The target is a DUF5753 domain-containing protein from Pseudonocardiaceae.

Target sequence: MILGALGVTTADRDRILDLAEDAKDATWLETSIPGVHRQLLALIEFERTARLITEVSPLLIPGLLQTGDYARAIMTGAGHRGHEAESRVMVRLGRKEILVRRKPVELVALIGEQAIRQPLGGPDVMAEQLHHLSEMAQRPNITIQVIPATGSIWHPGLTGPFTLLEFPLAPPMVNLEHHRSSLFLFESDDVSVYKDVVGTVRSIAMSPEESAKLIIDSKDKMEKA

Starting nanobody, numbered sequentially along the chain: QVQLQESGGGLVQAGGSLRLSCAASGRTDSLNVMGWFRQAPGKEREFVAAVEWKVGVTYYADSVKGRFTISRDNAKNTVFLQMNSLKPEDTAVYYCAGLVYDYDDDPFTPELYWGKGTQVTVSS

Backbone model:
């Protein structure tokens, strides 16, 4: 209960990170749920304790905003199959609780236009996913902004998605996911680069209102396909 | 601990309907997601449908989308699966699943609970 009541301290963060790093090589630290590793559980704990989460997601819908069918399409395309894929979908579905509880986390989702337009999982799956985005965007704690495909600003030091996590009582951190690994950055110089990137991306992103219209237009096109 | 009890299985003709129920008991205040899986003879257990407990967002396997509807009654800690337009390939044991997140655990360890299953048989 200490993490929920007092927020994450630096010592708590370091302990969680140490457990996640040790679990990469130790099978006795694997969870009882197939395909769910301690690195994902560490991310879930950090997400739960964050005050503000900023997702920069150029090519995919952010995990916290994914429907189950969208998440399954990604996992199947990445080669995860059978009960492992199903278990991972269930766990990712449960992560969404932090957005709707009594004291919800604030979420800023910066989503690439390409991610909105690509019919991942087929038109029906994507239409459902876009509808879900529209519903979640109406929540006061959730801001969705689309990064336009044209006039894109190249931002240094980043070739893919990242998550910036800001906490009430601990310094911010960045999570990077790449194939079979998850990297947590917490050194102030490293994190500062990503905070600057967020500022730049937000300045070129469509307004929340413009973004909502584009999402609805794309959903409508998926329904007609 | 959470205990899951399914009911409502049986024999039905193709094109018919059936409604499954799953009642949860025990430490239900920590339920996060509830859903249904099924296992046909000689096949692996596969996902059918799930509902996130607080907001009620639902998800379906492609093979059942449009035919099956998952719903919940939070007051009774019960999840339902309404199965319409049933086909012989829907024949399976249907298992209720409950995902419990206990953030007080250190280390945090989510648990997935299963019911004993209920048989659904769809005759051609």
């Amino acid at each position: 209960m200490i993490l929920g009541a007092l927020g994450v301290t630096t010592a708590d963060r370091d302990r969680i990170l140490d457990l996640a790093e040790d679990a990469k090589d130790a099978t006795w630290l694997e969870t009882s749920i197939p395909g769910v590793h301690r690195q994902l559980l560490a991310l879930i704990e950090f997400e739960r304790t964050a005050r503000l989460i900023t997702e920069v997601s150029p090519l995919l819908i952010p995990g916290l905003l994914q429907t189950g069918d969208y998440a399954r399409a990604i996992m199947t395309g990445a080669g995860h199959r059978g009960h492992e894929a199903e278990s991972r979908v269930m766990v990712r579905l449960g992560r969404k609780e932090i957005l709707v509880r009594r004291k919800p986390v604030e979420l800023v989702a910066l989503i690439g236009e390409q991610a909105i337009r690509q019919p991942l999982g087929g038109p029906d799956v994507m239409a459902e996913q876009l509808h879900h985005l529209s519903e979640m965007a109406q929540r006061p704690n959730i801001t969705i902004q689309v990064i336009p495909a044209t006039g894109s600003i190249w931002h240094p030091g980043l070739t893919g998605p990242f998550t910036l996590l800001e906490f009430p009582l601990a310094p911010p951190m960045v999570n990077l996911e790449h194939h079979r690994s998850s990297l947590f950055l917490f050194e102030s110089d490293d994190v500062s680069v990503y905070k600057d990137v967020v500022g730049t991306v937000r300045s070129i992103a469509m307004s929340p209102e413009e973004s909502a219209k584009l999402i609805i237009d794309s959903k409508d096109k998926m329904e007609k396909a | 601990q959470v205990q899951l009890q399914e009911s409502g299985g049986g024999l039905v003709q193709a094109g018919g309907s059936l409604r499954l129920s799953c009642a949860a008991s025990g430490r239900t205040d920590s339920l996060n997601v509830m859903g249904w899986f099924r296992q046909a003879p000689g096949k692996e257990r596969e996902f059918v449908a799930a509902v996130e407990w607080k907001v009620g967002v639902t998800y379906y396997a492609d093979s059942v989308k449009g035919r099956f509807t998952i719903s919940r009654d939070n007051a009774k800690n019960t999840v339902f699966l309404q199965m319409n337009s049933l086909k012989p390939e829907d024949t399976a044991v249907y298992y209720c699943a409950g995902l419990v997140y206990d953030y007080d655990d250190d280390p945090f360890t989510p648990e997935l609970y299963w019911g004993k299953g209920t048989q659904v048989t769809v005759s051609s």

All structures and binding effects described here are computed rather than measured.

Problem 1. Does Val55Pro, in the binder's CDR2, favour binding or disfavour it?

Solution. It is predicted to disfavour it, so the starting design remains the reference, meaning the best so far. Val55 rests against target Val100, whereas the proline variant cannot be placed reliably. Proline restricts the backbone and may distort this loop.

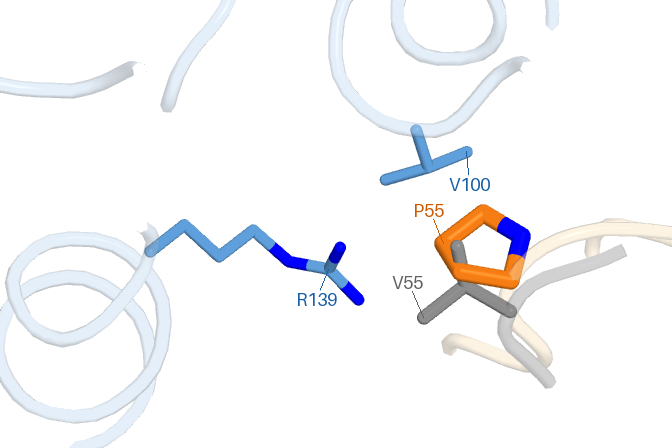
Val55Pro is overlaid on the reference pose near target Val100 and Arg139, with the old side chain gray, the new one orange and target residues blue. Only one of the repeated predictions is pictured each time, with dashes for its possible hydrogen bonds; some don't hold up in repeat predictions, and the text doesn't count them.

Problem 2. Do Glu52Phe in CDR2 and Glu111Val in CDR3 together leave binding unchanged?

Solution. No, predicted binding goes down, and both are dropped. Binder Glu52 lies against target Leu93, while Glu111 only grazes target Ile33. The variant's position is uncertain. Phenylalanine may be too bulky here, but this step cannot separate the two substitutions.

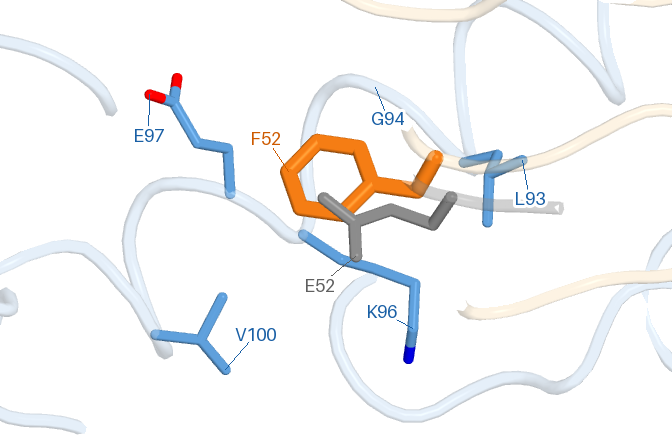
Glu52Phe is shown with target Leu93, Lys96 and Glu97.

Problem 3. What is Tyr101Ile, in CDR3, likely to do to binding?

Solution. It is expected to diminish it, so tyrosine stays. Tyr101 covers target Gly94 and hydrogen-bonds to the backbone of target Val91. No dependable arrangement emerges with isoleucine, whose branched shape may fit the surface over a helical glycine less well than a flat ring.

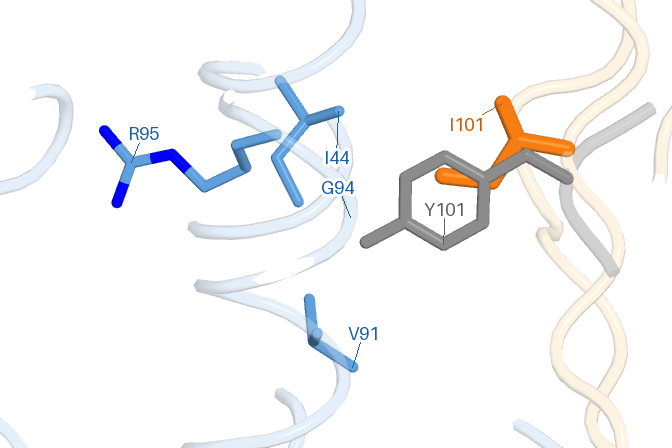
Tyr101Ile appears beside target Ile44, Val91, Gly94 and Arg95.

Problem 4. Is there any binding benefit from Val33Phe, in CDR1?

Solution. None. It is a predicted liability and is discarded. Val33 nestles against Met90 and Leu93 on a target helix. The variant has no clear placement, perhaps because a large ring cannot fit where valine does.

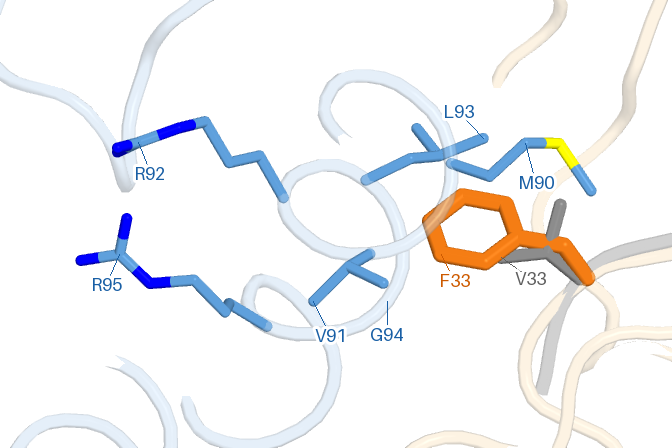
Val33Phe is overlaid on the reference pose along target Met90 to Arg95.

Problem 5. What is the call on Asp106Gly with Glu111Ser, both in CDR3: keep, cut or indifferent?

Solution. Cut; modelled binding worsens. In the reference, Asp106 forms a salt bridge with target Arg15, and Glu111 hardly reaches target Ile33. The variant's contacts are uncertain. Glycine cannot make that bridge and may loosen the loop, although neither substitution is tested alone here.

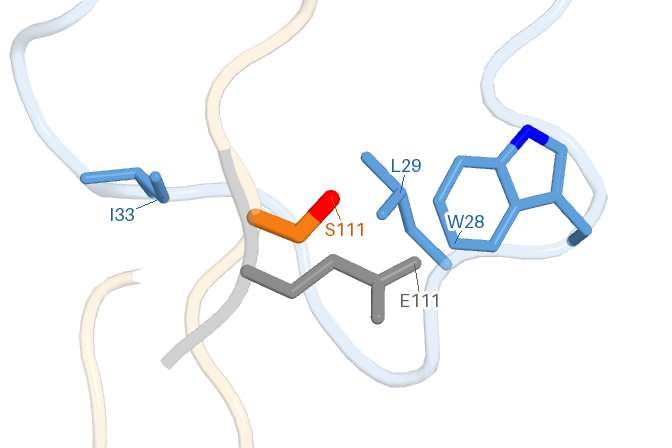
Glu111Ser is shown near target Trp28, Leu29 and Ile33.

Problem 6. Is the nanobody a worse binder than the reference after Thr109Arg and Pro110Leu in CDR3?

Solution. No, it is predicted to bind better and becomes the reference. Pro110 touches target Ile33 and Leu41, whereas Leu110 spans target Leu41 and Val91. Thr109 skims target Arg38, and Arg109 finds no consistent partner. Leucine's hydrophobic reach is a plausible cause, but the gain belongs to the pair.

The binder also shifts. Among other changes, its Phe47 moves from target Glu86 to Leu93, its Val57 meets target Val100, and its Lys65 loses a salt bridge to target Asp69.

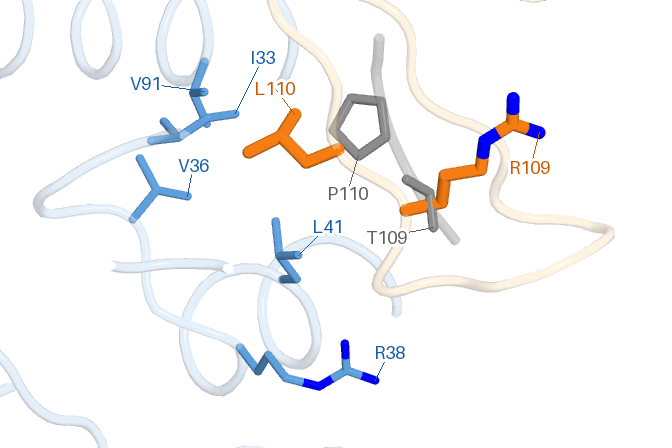
Pro110Leu and Thr109Arg are drawn with target Ile33, Arg38, Leu41 and Val91.

Problem 7. Does Leu99Met, in CDR3, favour binding or disfavour it?

Solution. Neither, according to the prediction, so leucine stays. Both side chains contact target Met90 and Val91, suggesting that this patch accepts either of two similarly sized hydrophobic residues.

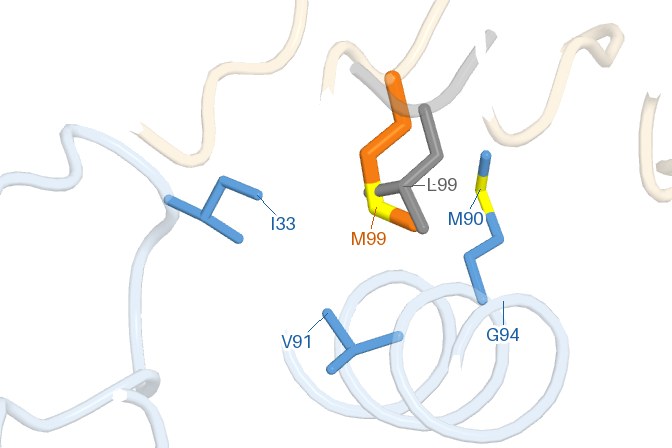
Leu99Met is shown with target Ile33, Met90 and Val91.

Problem 8. Does Tyr103Leu, in CDR3, leave binding unchanged?

Solution. No, computed binding falls sharply, and the reference stands. Tyr103 only brushes target Arg48, yet the leucine variant cannot be positioned with confidence. That light contact does not explain so large a loss.

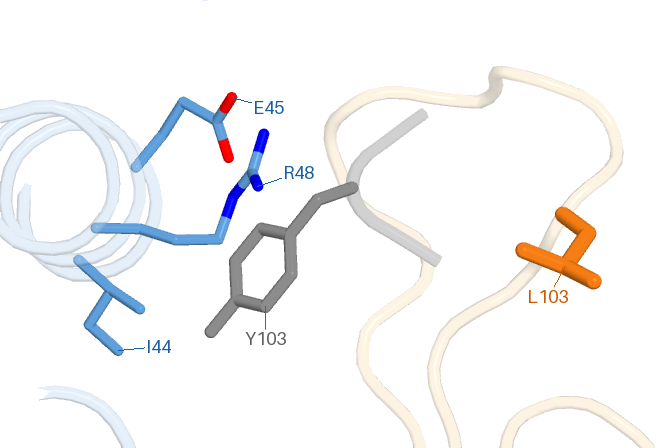
Tyr103Leu is overlaid on the reference pose near target Ile44, Glu45 and Arg48.

Problem 9. What is Leu110Ser, in CDR3, likely to do to binding?

Solution. It is expected to diminish it greatly, so leucine is retained. Leu110 sits against target Leu41 and Val91, while the serine variant yields no trustworthy complex. A small polar side chain probably leaves this hydrophobic patch unfilled.

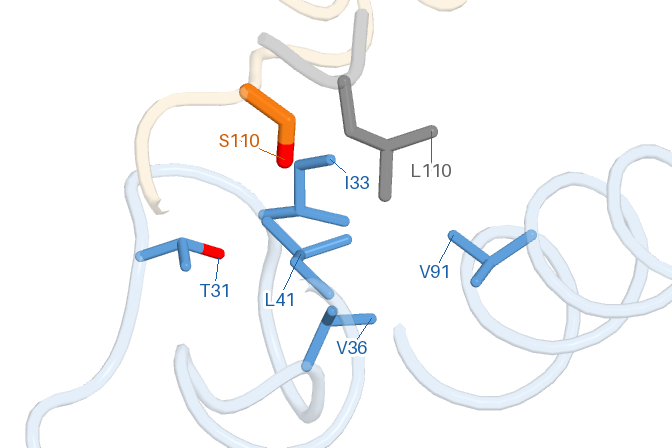
Leu110Ser appears among target Ile33, Leu41 and Val91.

Problem 10. Is there any binding benefit from Pro107Lys, in CDR3?

Solution. Yes, a large predicted benefit, making this the new reference. Pro107 contacts target Leu19. Lys107 instead lies along Trp28 and Glu30 in a target loop and forms a salt bridge with that glutamate. Lysine's hydrocarbon stem suits the ring, and its positive tip suits the acid.

Binder Phe108 also gains a backbone-to-backbone hydrogen bond with target Trp28, and binder Tyr103 a hydrogen bond to target Arg48, although a few contacts elsewhere lapse. Removing proline may free CDR3 to align with the target loop.

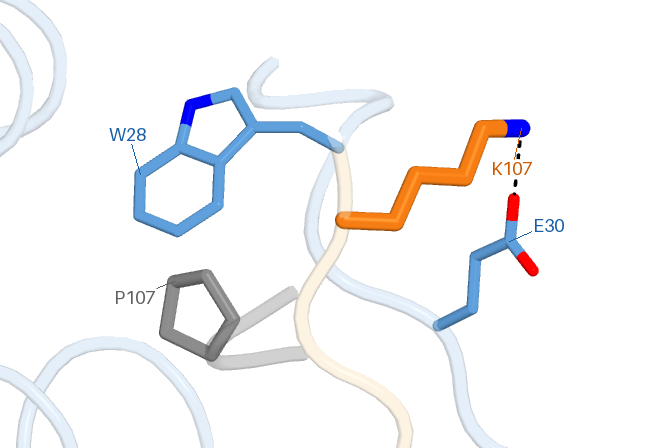
Pro107Lys is shown with target Trp28 and Glu30, the earlier binder overlaid on the variant's pose.

Problem 11. What is the call on Val55Thr in CDR2 with Tyr101Phe in CDR3: keep, cut or indifferent?

Solution. Indifferent; predicted binding is flat, and neither is carried forward. Threonine, shaped like valine, still touches target Val100. Phe101 lacks tyrosine's hydrogen bond to the target's Arg95 backbone, but keeps contact with target Ile44 and lies over Gly94 and Arg95. Nearby, binder Tyr103 loses its hydrogen bond to target Arg48, while the backbone of binder Asp104 gains one to target Arg15. Together with step 3, this suggests that the ring at 101 matters more than its hydroxyl.

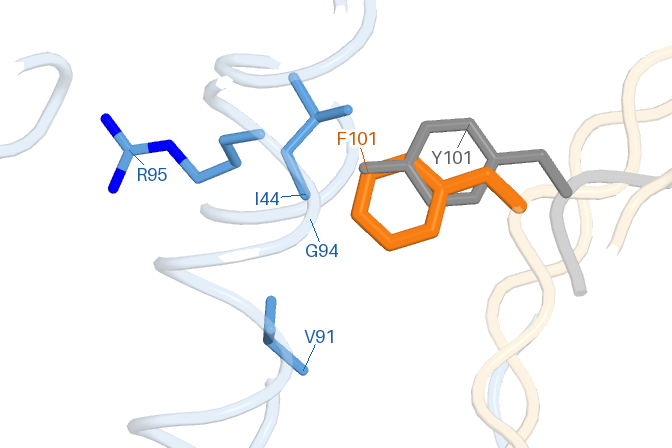
Tyr101Phe is drawn beside target Ile44, Gly94 and Arg95.

Problem 12. Is the nanobody a worse binder than the reference after Glu52Leu in CDR2?

Solution. No, it is modelled to bind better and takes over as the reference. Glu52 makes only glancing contact with target Leu93, Gly94, Lys96 and Glu97. Leu52 settles against target Glu97, while binder Val57 regains target Val100 and binder Ala97 reaches target Met90. Leucine may relieve repulsion between the two glutamates while adding moderate hydrophobic bulk.

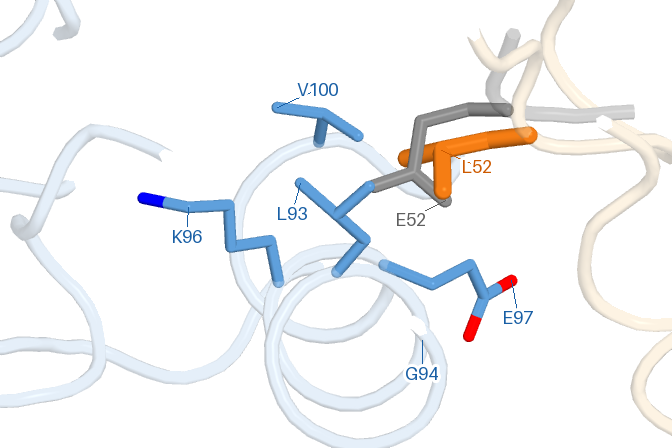
Glu52Leu is shown with target Leu93, Lys96, Glu97 and Val100.

Problem 13. Does Glu111Ser alone, in CDR3, favour binding or disfavour it?

Solution. Neither, the prediction suggests, and glutamate stays. Glu111 now contacts target Thr31 and Ser32, hydrogen-bonding to the latter's side chain and backbone. Ser111 merely grazes target Ile33, so those bonds appear dispensable. This points towards Asp106Gly as the cost in step 5, although the reference has since changed.

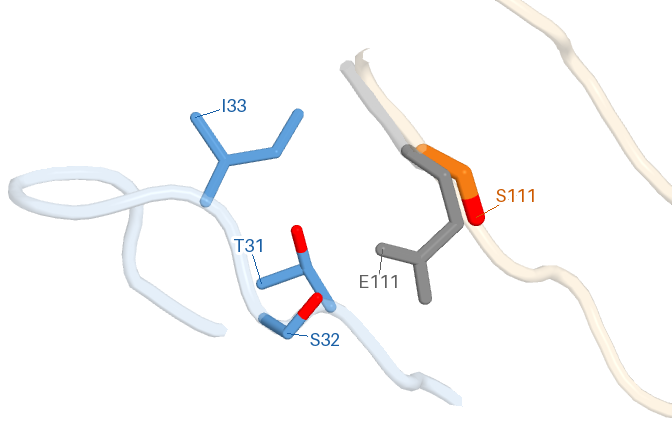
Glu111Ser appears beside target Thr31, Ser32 and Ile33.

Problem 14. Does Ala50Trp, in CDR2, leave binding unchanged?

Solution. No, predicted binding drops steeply, so alanine remains. Ala50 scarcely reaches target Leu93, whereas Trp50 presses on target Val89, Met90 and Leu93. Binder Asn32 gains hydrogen bonds, but binder Phe47 loses target Val89 and Leu93, and binder Arg45 loses target Glu86. Tryptophan may act as a wedge, making its own contacts at the framework's expense.

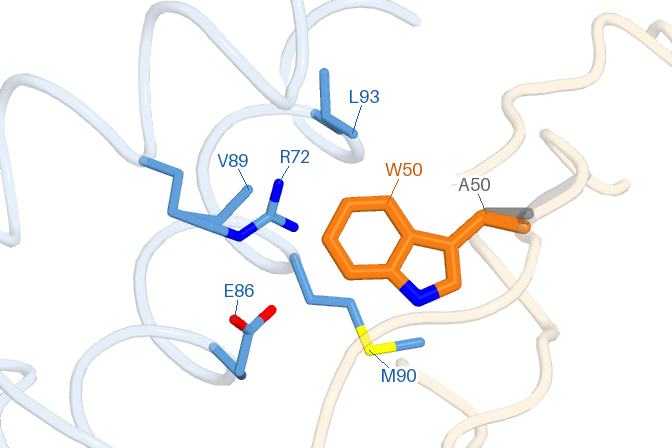
Ala50Trp is drawn with target Glu86, Val89, Met90 and Leu93.

Problem 15. What are Leu52Asp in CDR2 and Leu110Ile in CDR3 together likely to do to binding?

Solution. They are expected to diminish it, and neither is kept. Asp52 touches target Leu93 instead of Glu97. Ile110 preserves the backbone hydrogen bonds to target Glu30 and Thr31 and contact with Leu41 and Val91, but loses target Ile33. Binder Arg45 and Phe47 give up the same contacts as in step 14, though others form. Renewed charge repulsion, isoleucine's different branching, or both could be responsible.

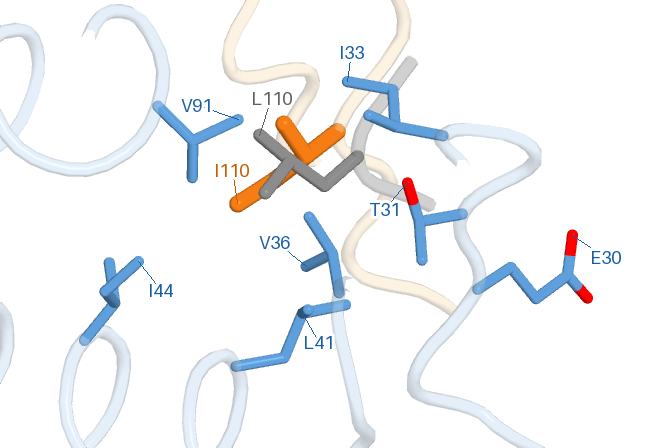
Leu110Ile is shown with target Glu30, Thr31, Ile33, Leu41 and Val91.

The best design overall comes from step 12. It carries Glu52Leu, Pro107Lys, Thr109Arg and Pro110Leu, has a confidently modelled interface, and is predicted to bind far better than the starting nanobody.

Final sequence: QVQLQESGGGLVQAGGSLRLSCAASGRTDSLNVMGWFRQAPGKEREFVAAVLWKVGVTYYADSVKGRFTISRDNAKNTVFLQMNSLKPEDTAVYYCAGLVYDYDDDKFRLELYWGKGTQVTVSS

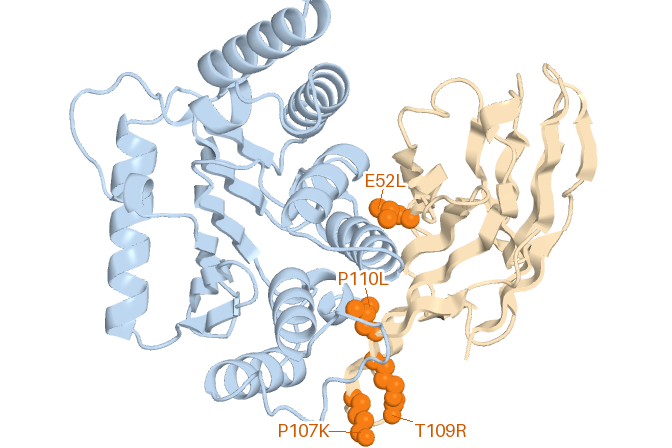
The final complex shows the target in pale blue and the binder in pale orange, with the substituted side chains as orange spheres.

Against this target, the predictions favour a CDR3 that runs along the target loop from Trp28 to Ile33, with binder Phe108 and Leu110 supplying backbone hydrogen bonds and hydrophobic contact around target Leu41. They favour lysine at binder position 107, facing target Glu30. Binder Arg109 ultimately pairs with that acid too, though its separate contribution is untested. They also favour leucine at 110, an aromatic ring at 101 and tyrosine over leucine at 103.

Along the target's helical face from Glu86 to Val100, the preferred binder side chains are mostly hydrophobic and closely sized: valine at 33, leucine at 52, leucine or methionine at 99, and a small alanine at 50 that appears to leave room for Phe47. The predictions argue against large rings at 33 or 50, proline at 55 and a small polar residue at 110. Less certainly, they also disfavour an acid at 52 and the loss of binder Asp106.